# Tuning a nanobody against a bacteriophage protein

The surface this nanobody covers belongs to a bacteriophage protein from Enterobacteriaceae. It comprises the target's N-terminal segment, an adjoining helix, and strands that display aromatic side chains beside acidic ones.

Target sequence: MFKLSESQLNRMFKSAPVFVVEGGKSIRAYHEITTTDEQGVMTETEFLFCREGDLKQGDIVIVENQRFKVQYIKRNGDNTSDCFITLAGGAHARYR

Starting nanobody (VHH): EVQLVESGGGLVQPGGSLTLSCAASGFISVLSVFAWYRQAPGKKRELVAAIFINDVTDYMDSVKGRFTISRDNAKNSVYLQMNSLRAEDTAVYYCARARRPGSPVDSWGQGTLVTVSS

Predicted starting complex, target first:
Amino acid sequence: MFKLSESQLNRMFKSAPVFVVEGGKSIRAYHEITTTDEQGVMTETEFLFCREGDLKQGDIVIVENQRFKVQYIKRNGDNTSDCFITLAGGAHARYR
Amino acid sequence: EVQLVESGGGLVQPGGSLTLSCAASGFISVLSVFAWYRQAPGKKRELVAAIFINDVTDYMDSVKGRFTISRDNAKNSVYLQMNSLRAEDTAVYYCARARRPGSPVDSWGQGTLVTVSS
């Protein structure tokens, strides 16, 4: 696996959508929803693919005018991260 | 699921040029990474070149300046232009795909042989 330089990372994300993080910064990321089928059980996983360090656990990111909380960050080993997100708030906050 | 089919391998003299093609089919997202690997007899398969989001590329040191990876999204095809070929470039070349940077390779082509010999 190639390690990506700062220049390569900048170019990879230059055209990515912009998302606002509460606290005043903006990031460029790719919003992904992955559906997996594990023995007949469909699971949706929602994440922002971004540069490592752009988000931290607990950050609130505005996605499609809704507040999402970064629950878990998987570092990919190439200076990028998958930042797993859920609607912010209570257990059933998806439509807030 | 992605299927990959390589073509364009053959016999070429040292100093010559060759273009490899990889036709991809199936689900291909903007995040997909395509790469060329090669394996010479008795040696480990090695990563030669990769193309990432927004056509960001990277190369192993021994091929920098000689090889160029590119893609045509309209044709779902990935290319490896190989110039200034050397005997050490002789190998079976494999096209590979990962769903995104940081993911393992999840699809391999069957391979195409490149022989660089006088």

Residues are numbered sequentially along each chain, not by an antibody scheme. Every structure and change in binding described here is a computational prediction, unconfirmed by measurement. Each variant is built on and compared with the current lead, initially the starting nanobody.

## CDR3 and CDR2 on the strands and N-terminus

The first variant changes arginine 100 to valine in CDR3. The arginine rests against target Phe47 and forms a salt bridge with Asp82, but lies near the target's like-charged Lys74. Predicted binding is essentially unchanged, and the arginine stays. Valine only grazes Phe47; relief from repulsion may offset the lost salt bridge.

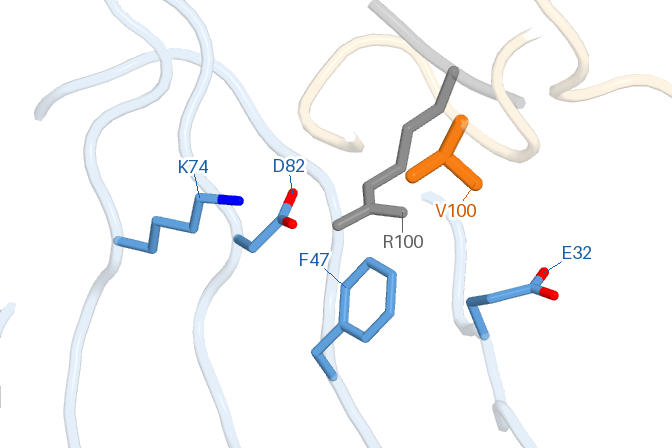
Arginine 100 to valine near target Glu32, Phe47, Lys74 and Asp82, with the old side chain gray, the new one orange and target residues blue. Here and below, any dashes link polar atoms that lie close in one sampled model; a bond that most other predictions lack is treated as absent in the text.

In CDR2, Asp58 lies against target Phe2 and hydrogen-bonds to Gln8. Changing aspartate 58 to threonine is predicted to be neutral and is not kept. Threonine retains just a faint contact with Gln8, suggesting that the aspartate contributes little overall.

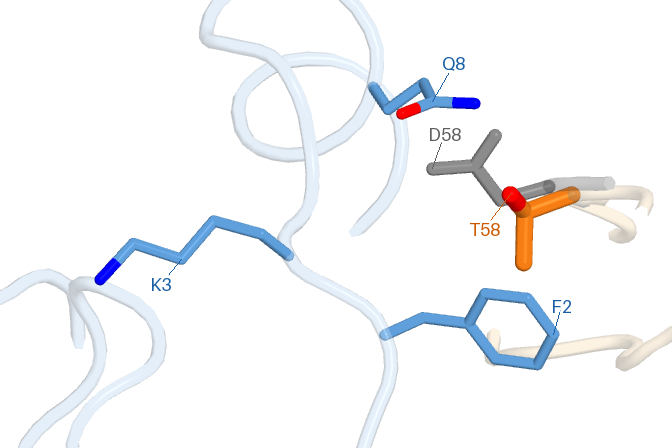
Aspartate 58 to threonine, with target Phe2, Lys3 and Gln8.

Proline 101 to lysine replaces a CDR3 residue that sits against target Phe49. Predicted binding is greatly reduced. No reliable bound arrangement emerges, so the cause is uncertain, but a long, charged side chain may fit poorly where a compact ring meets an aromatic surface.

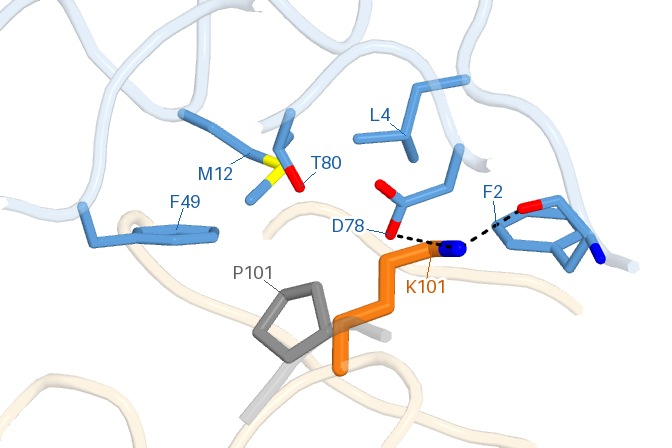
Proline 101 to lysine, with target Phe2, Leu4, Met12, Phe49 and Asp78.

The binder's Ile53 nestles among target Met12, Tyr30 and Phe49. With isoleucine 53 to aspartate, the nanobody is predicted to bind far more weakly. The complex cannot be modelled with confidence, plausibly because burying a carboxylate in this hydrophobic patch strips away its water without compensation.

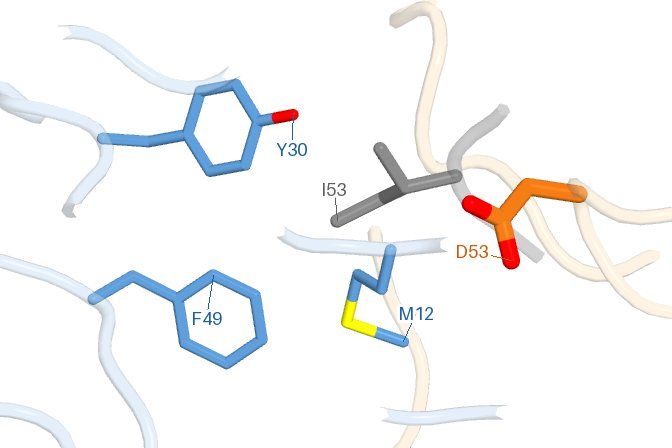
Isoleucine 53 to aspartate, with target Met12, Tyr30 and Phe49.

Tyrosine 59 to histidine alters a CDR2 residue that only brushes target Phe2. The substitution is predicted to be neutral, and the lead stands. Histidine makes no persistent contact, as suits a peripheral position. Elsewhere, binder Leu31 gains contact with target Phe47, while binder Asn54 loses its hydrogen bond to the target's Arg11 backbone.

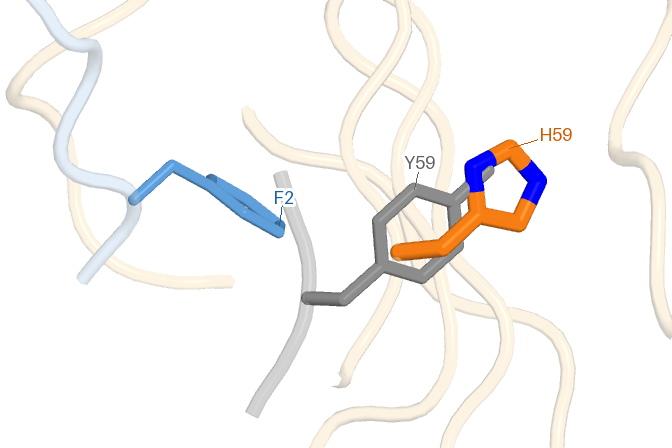
Tyrosine 59 to histidine, with target Phe2.

The ring of binder Phe52 spans target Phe2, Leu4 and Met12. Changing phenylalanine 52 to leucine leaves predicted binding about unchanged, so phenylalanine remains. Leucine keeps only the Met12 contact, yet a smaller hydrophobic residue apparently suffices in this lead.

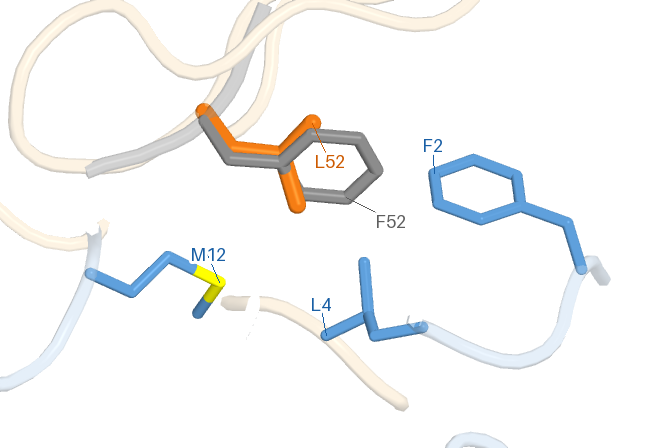
Phenylalanine 52 to leucine, with target Phe2, Leu4 and Met12.

The next variant combines isoleucine 53 to tyrosine with arginine 100 to glutamate. The isoleucine contacts target Met12, Tyr30 and Phe49, and the arginine contacts Phe47 and Asp82. The pair is predicted to be strongly deleterious, with no dependable model of the complex. Tyrosine may crowd the patch and glutamate may repel Asp82, but their effects cannot be separated.

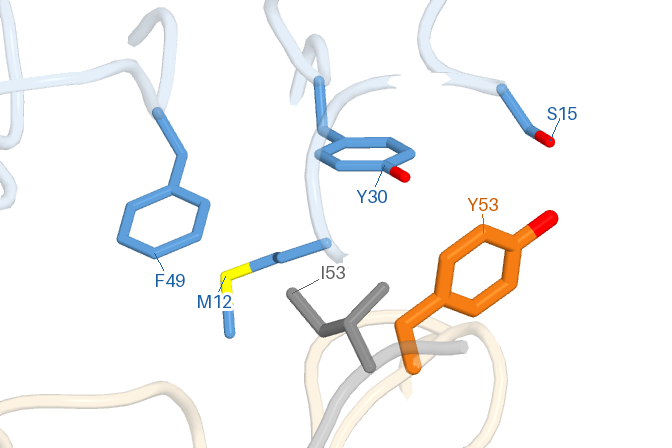
Isoleucine 53 to tyrosine, with target Met12, Ser15, Tyr30 and Phe49.

## The CDR3 tip and the target's helix

Serine 103 to aspartate adds a charge where the binder just reaches target Met1. Predicted binding is effectively unchanged, and serine is retained. Aspartate remains equally marginal, probably facing mostly solvent, while binder Leu31 picks up target Phe47.

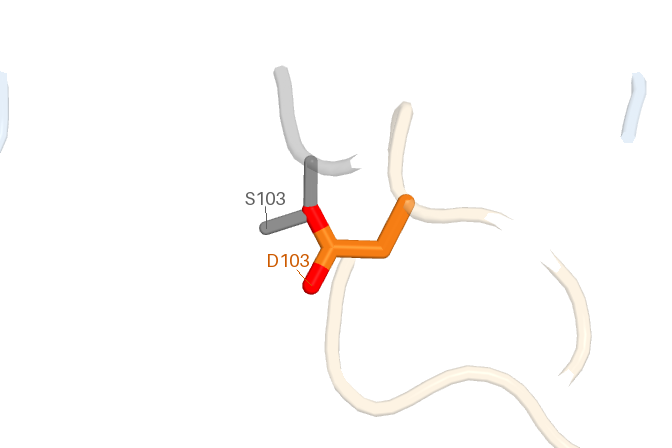
Serine 103 to aspartate, with no target residue close enough to be drawn.

Proline 101 to alanine and glycine 102 to tyrosine come together. The proline touches target Phe49, and the glycine's backbone hydrogen-bonds to target Asp78. This variant is predicted to bind more weakly. Its placement is uncertain; either the missing proline constraint or the added bulk could disturb the loop.

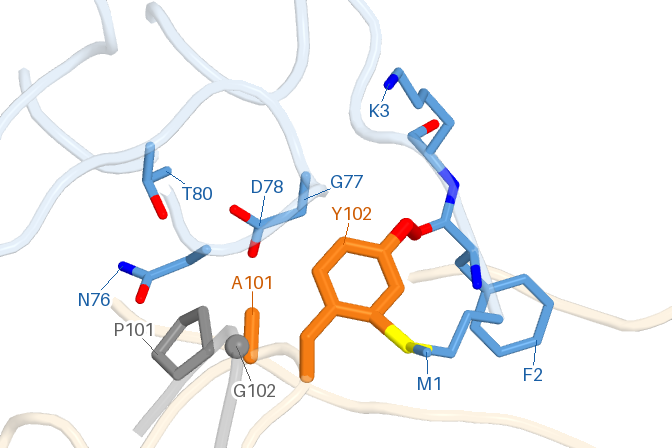
Proline 101 to alanine and glycine 102 to tyrosine, with target Met1, Phe2, Asn76 and Asp78.

Binder Val56 leans on Gln8, Arg11 and Met12 of the target's helix. Changing valine 56 to alanine reduces predicted binding. Alanine reaches only Arg11, and binder Asn54 loses its hydrogen bond to the Met12 backbone. New contacts from binder Leu31 to target Phe47, and from the binder's Asp55 backbone to Arg11, apparently do not make up for poorer coverage of the helix.

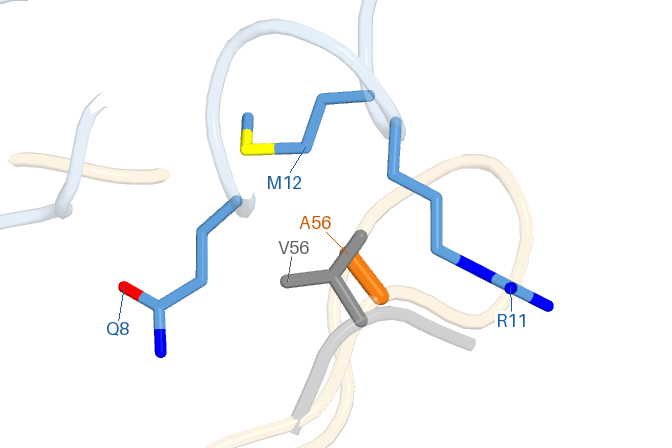
Valine 56 to alanine, with target Gln8, Arg11 and Met12.

Glycine 102 to serine adds a small side chain where the binder's backbone bonds to target Asp78. Predicted binding is improved, and this variant becomes the current lead. Serine preserves that bond and settles against target Asn76 and Asp78, which may explain the gain.

The wider interface shifts too. Binder Leu31 and Val33 gain contacts with target Phe47 and Phe2, respectively. Binder Asp58 leaves target Phe2, Pro101 leaves target Phe49, and Asn54 loses its bond to the target's Met12 backbone.

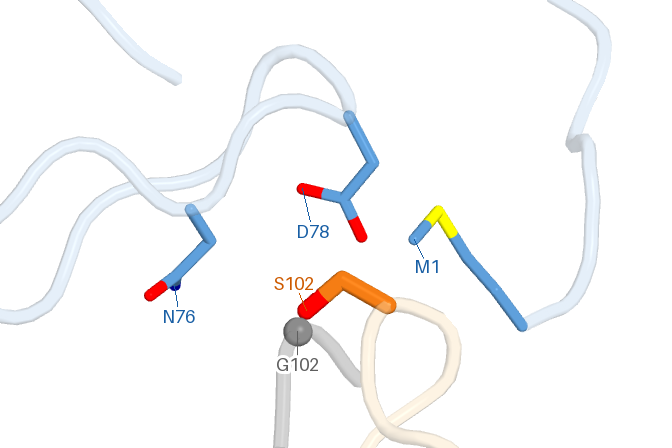
Glycine 102 to serine, with target Met1, Asn76 and Asp78.

## Around target Phe2 and Met12

Aspartate 58 to isoleucine is paired with proline 101 to asparagine. In the current lead, the aspartate merely skims target Gln8, while the proline contacts target Leu4 and Met12 and shares a backbone hydrogen bond with Phe2. The combination is predicted to be beneficial, and both substitutions join Ser102 in the lead.

Ile58 presses against target Phe2. Asn101 contacts target Met1 and Phe2 and hydrogen-bonds to both the Phe2 backbone and Asp78. Together these gains seem to outweigh the contacts lost between binder Phe52 and target Met12 and between binder Arg100 and target Phe47, though this variant cannot apportion the credit.

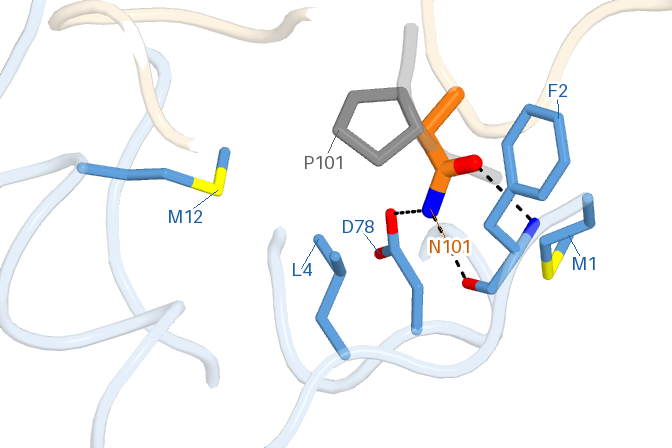
Proline 101 to asparagine, with target Met1, Phe2, Leu4, Met12 and Asp78.

Binder Asn54 hydrogen-bonds to the backbone of target Arg11 and lies against Met12. With asparagine 54 to phenylalanine, predicted binding is sharply reduced. There is no trustworthy bound model, but phenylalanine cannot supply that side-chain hydrogen bond and may be too large beside the helix.

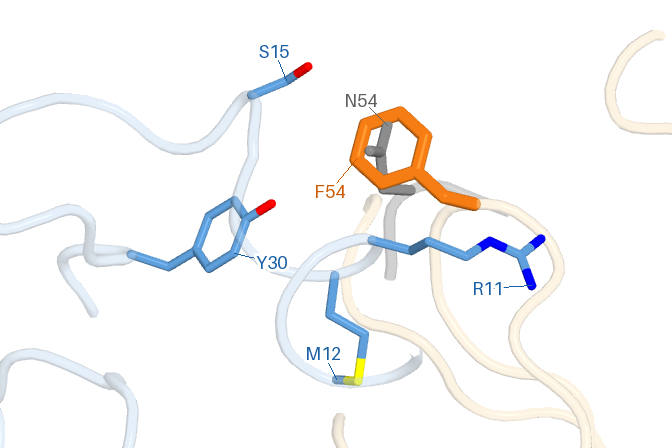
Asparagine 54 to phenylalanine, with target Arg11, Met12, Ser15 and Tyr30.

Phenylalanine 52 to isoleucine replaces a ring that now touches target Phe2 and Leu4. The variant is predicted to bind more weakly. Isoleucine contacts target Met12 instead, just as the neutral leucine does, so contacts alone do not explain the difference. Its branching near the backbone, or the changed lead, may matter.

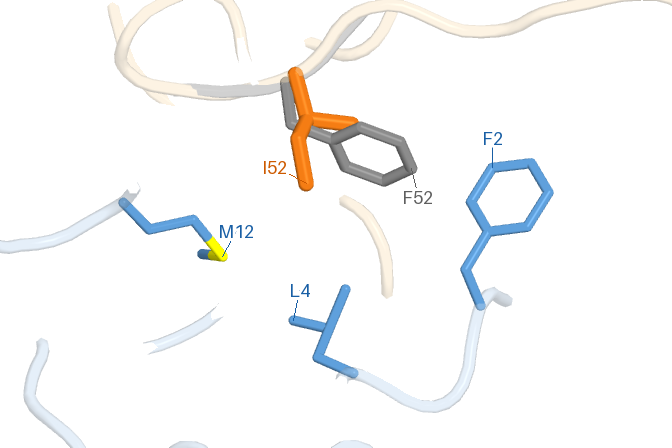
Phenylalanine 52 to isoleucine, with target Phe2, Leu4 and Met12.

## The strand face and the N-terminal segment

Valine 30 to isoleucine in CDR1 accompanies arginine 100 to serine. The valine lightly touches target Tyr30 and Glu32; the arginine now rests on target Phe49 and pairs with Asp82. Predicted binding is greatly reduced. Ile30 engages target Tyr30 and binder Phe52 regains target Met12, but Ser100 has no lasting contact, and binder Asn101 loses its packing and hydrogen bond with target Phe2. The salt bridge may help position CDR3 in this lead, although it is dispensable in the starting design and neither substitution is tested alone.

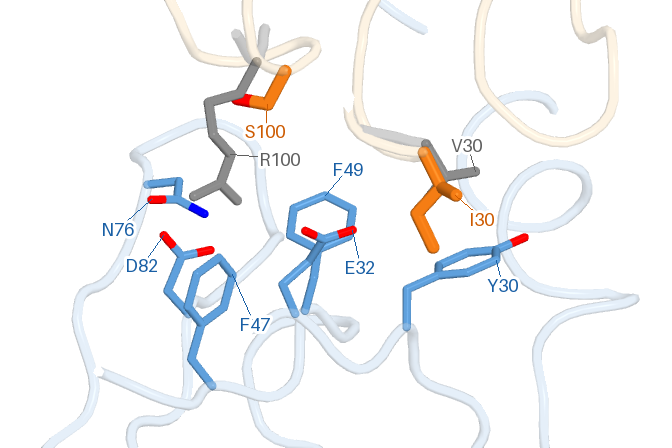
Valine 30 to isoleucine and arginine 100 to serine, with target Tyr30, Glu32, Phe49 and Asp82.

Another pair is leucine 31 to isoleucine and serine 102 to valine. The leucine covers target Tyr30, Glu32, Phe47 and Phe49, and the serine meets target Asn76. Together they are predicted to be deleterious. Ile31 keeps the same partners, whereas Val102 leaves Asn76 and only brushes target Phe2. Binder Leu47, Ala50 and Phe52 all lose their hold on Phe2, which probably costs more than is gained by Phe52 touching target Met12 and Arg100 pressing on target Asp82. Either substitution could be responsible.

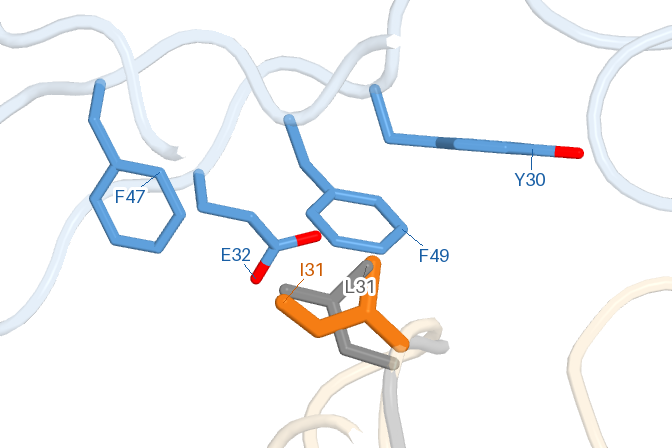
Leucine 31 to isoleucine, with target Tyr30, Glu32, Phe47 and Phe49.

Isoleucine 58 to valine trims one carbon from a side chain that contacts target Phe2. The nanobody is predicted to bind much more weakly. Valine misses Phe2 and only grazes target Leu4 and Gln8. Binder Asn101 also loses its packing and hydrogen bond with Phe2, and Arg100 leaves target Phe49. Isoleucine's reach may hold Phe2 where Asn101 can engage it, a role that would not arise in the earlier threonine variant, which lacks Asn101.

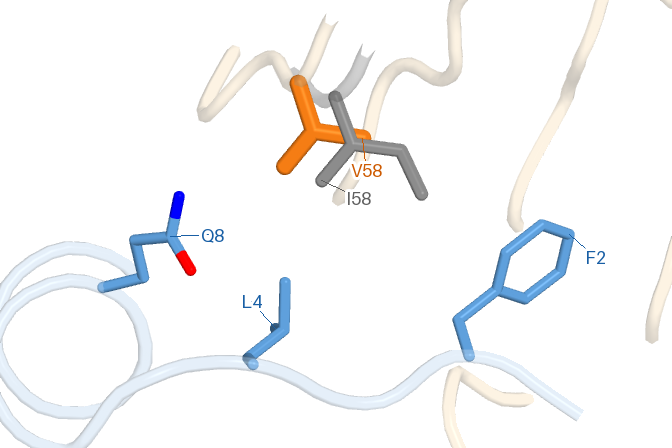
Isoleucine 58 to valine, with target Phe2, Leu4 and Gln8.

Serine 29 to threonine changes a CDR1 residue in glancing contact with target Glu32. It is predicted to be neutral and is not carried forward. Threonine finds no consistent partner, suggesting that this position lies at the edge of the interface.

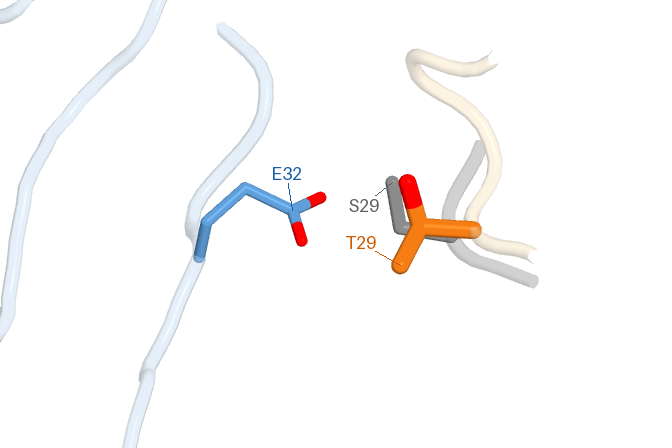
Serine 29 to threonine, with target Glu32.

Arginine 100 to lysine exchanges the basic residue that lies on target Phe49 and pairs with Asp82. Predicted binding is improved, and lysine enters the lead. It keeps the salt bridge but gives up the Phe49 contact. The contacts do not explain the gain, though the slimmer charged group may fit more easily.

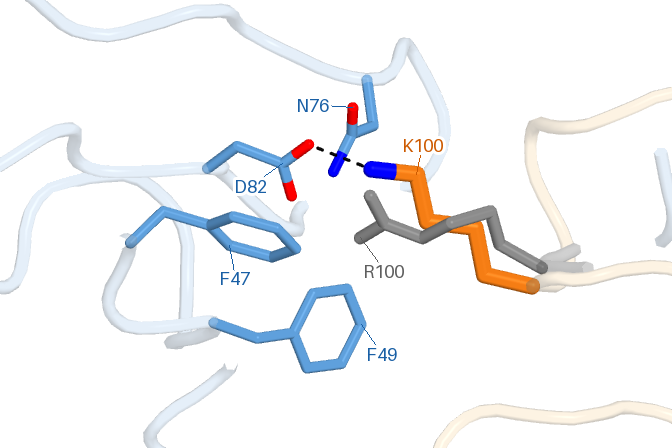
Arginine 100 to lysine, with target Phe47, Phe49, Asn76 and Asp82.

## The whole interface

The best design carries aspartate 58 to isoleucine, arginine 100 to lysine, proline 101 to asparagine and glycine 102 to serine. It is predicted to bind far more tightly than the starting nanobody, with a confidently modelled interface.

Final sequence: EVQLVESGGGLVQPGGSLTLSCAASGFISVLSVFAWYRQAPGKKRELVAAIFINDVTIYMDSVKGRFTISRDNAKNSVYLQMNSLRAEDTAVYYCARARKNSSPVDSWGQGTLVTVSS

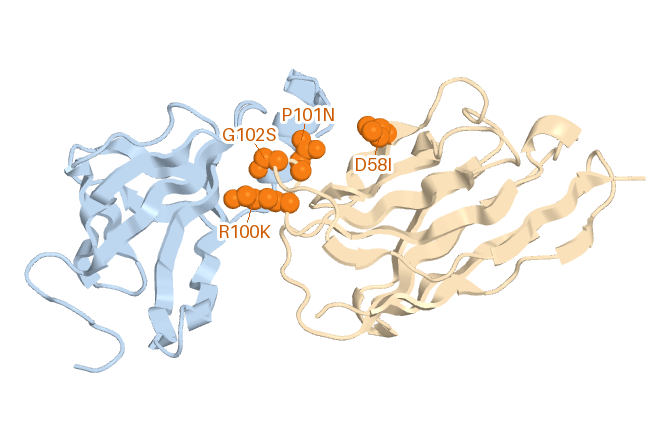
The final complex, with the target pale blue, the binder pale orange and side chains that differ from the start as orange spheres.

The predictions favor a binder that covers two hydrophobic areas. Binder Leu47, Ala50, Phe52 and Ile58 surround target Phe2, with isoleucine strongly preferred to valine at 58. Binder Leu31 and Ile53 cover the aromatic strands around target Tyr30 and Phe49. Along the target's helix, the models favor valine over alanine at binder position 56, and a hydrogen-bonding asparagine at 54.

In CDR3, they favor lysine at 100 to pair with target Asp82, asparagine at 101 (alongside Ile58) to link the target's Phe2 backbone with Asp78, and a small serine at 102 beside target Asn76. Binder positions 29, 59 and 103 appear indifferent to the substitutions tried. The predictions argue against aspartate at 53, phenylalanine at 54, isoleucine at 52 and lysine at 101. Evidence against tyrosine at 53, larger residues at 102, and serine or glutamate at 100 is weaker, because it comes only from paired substitutions.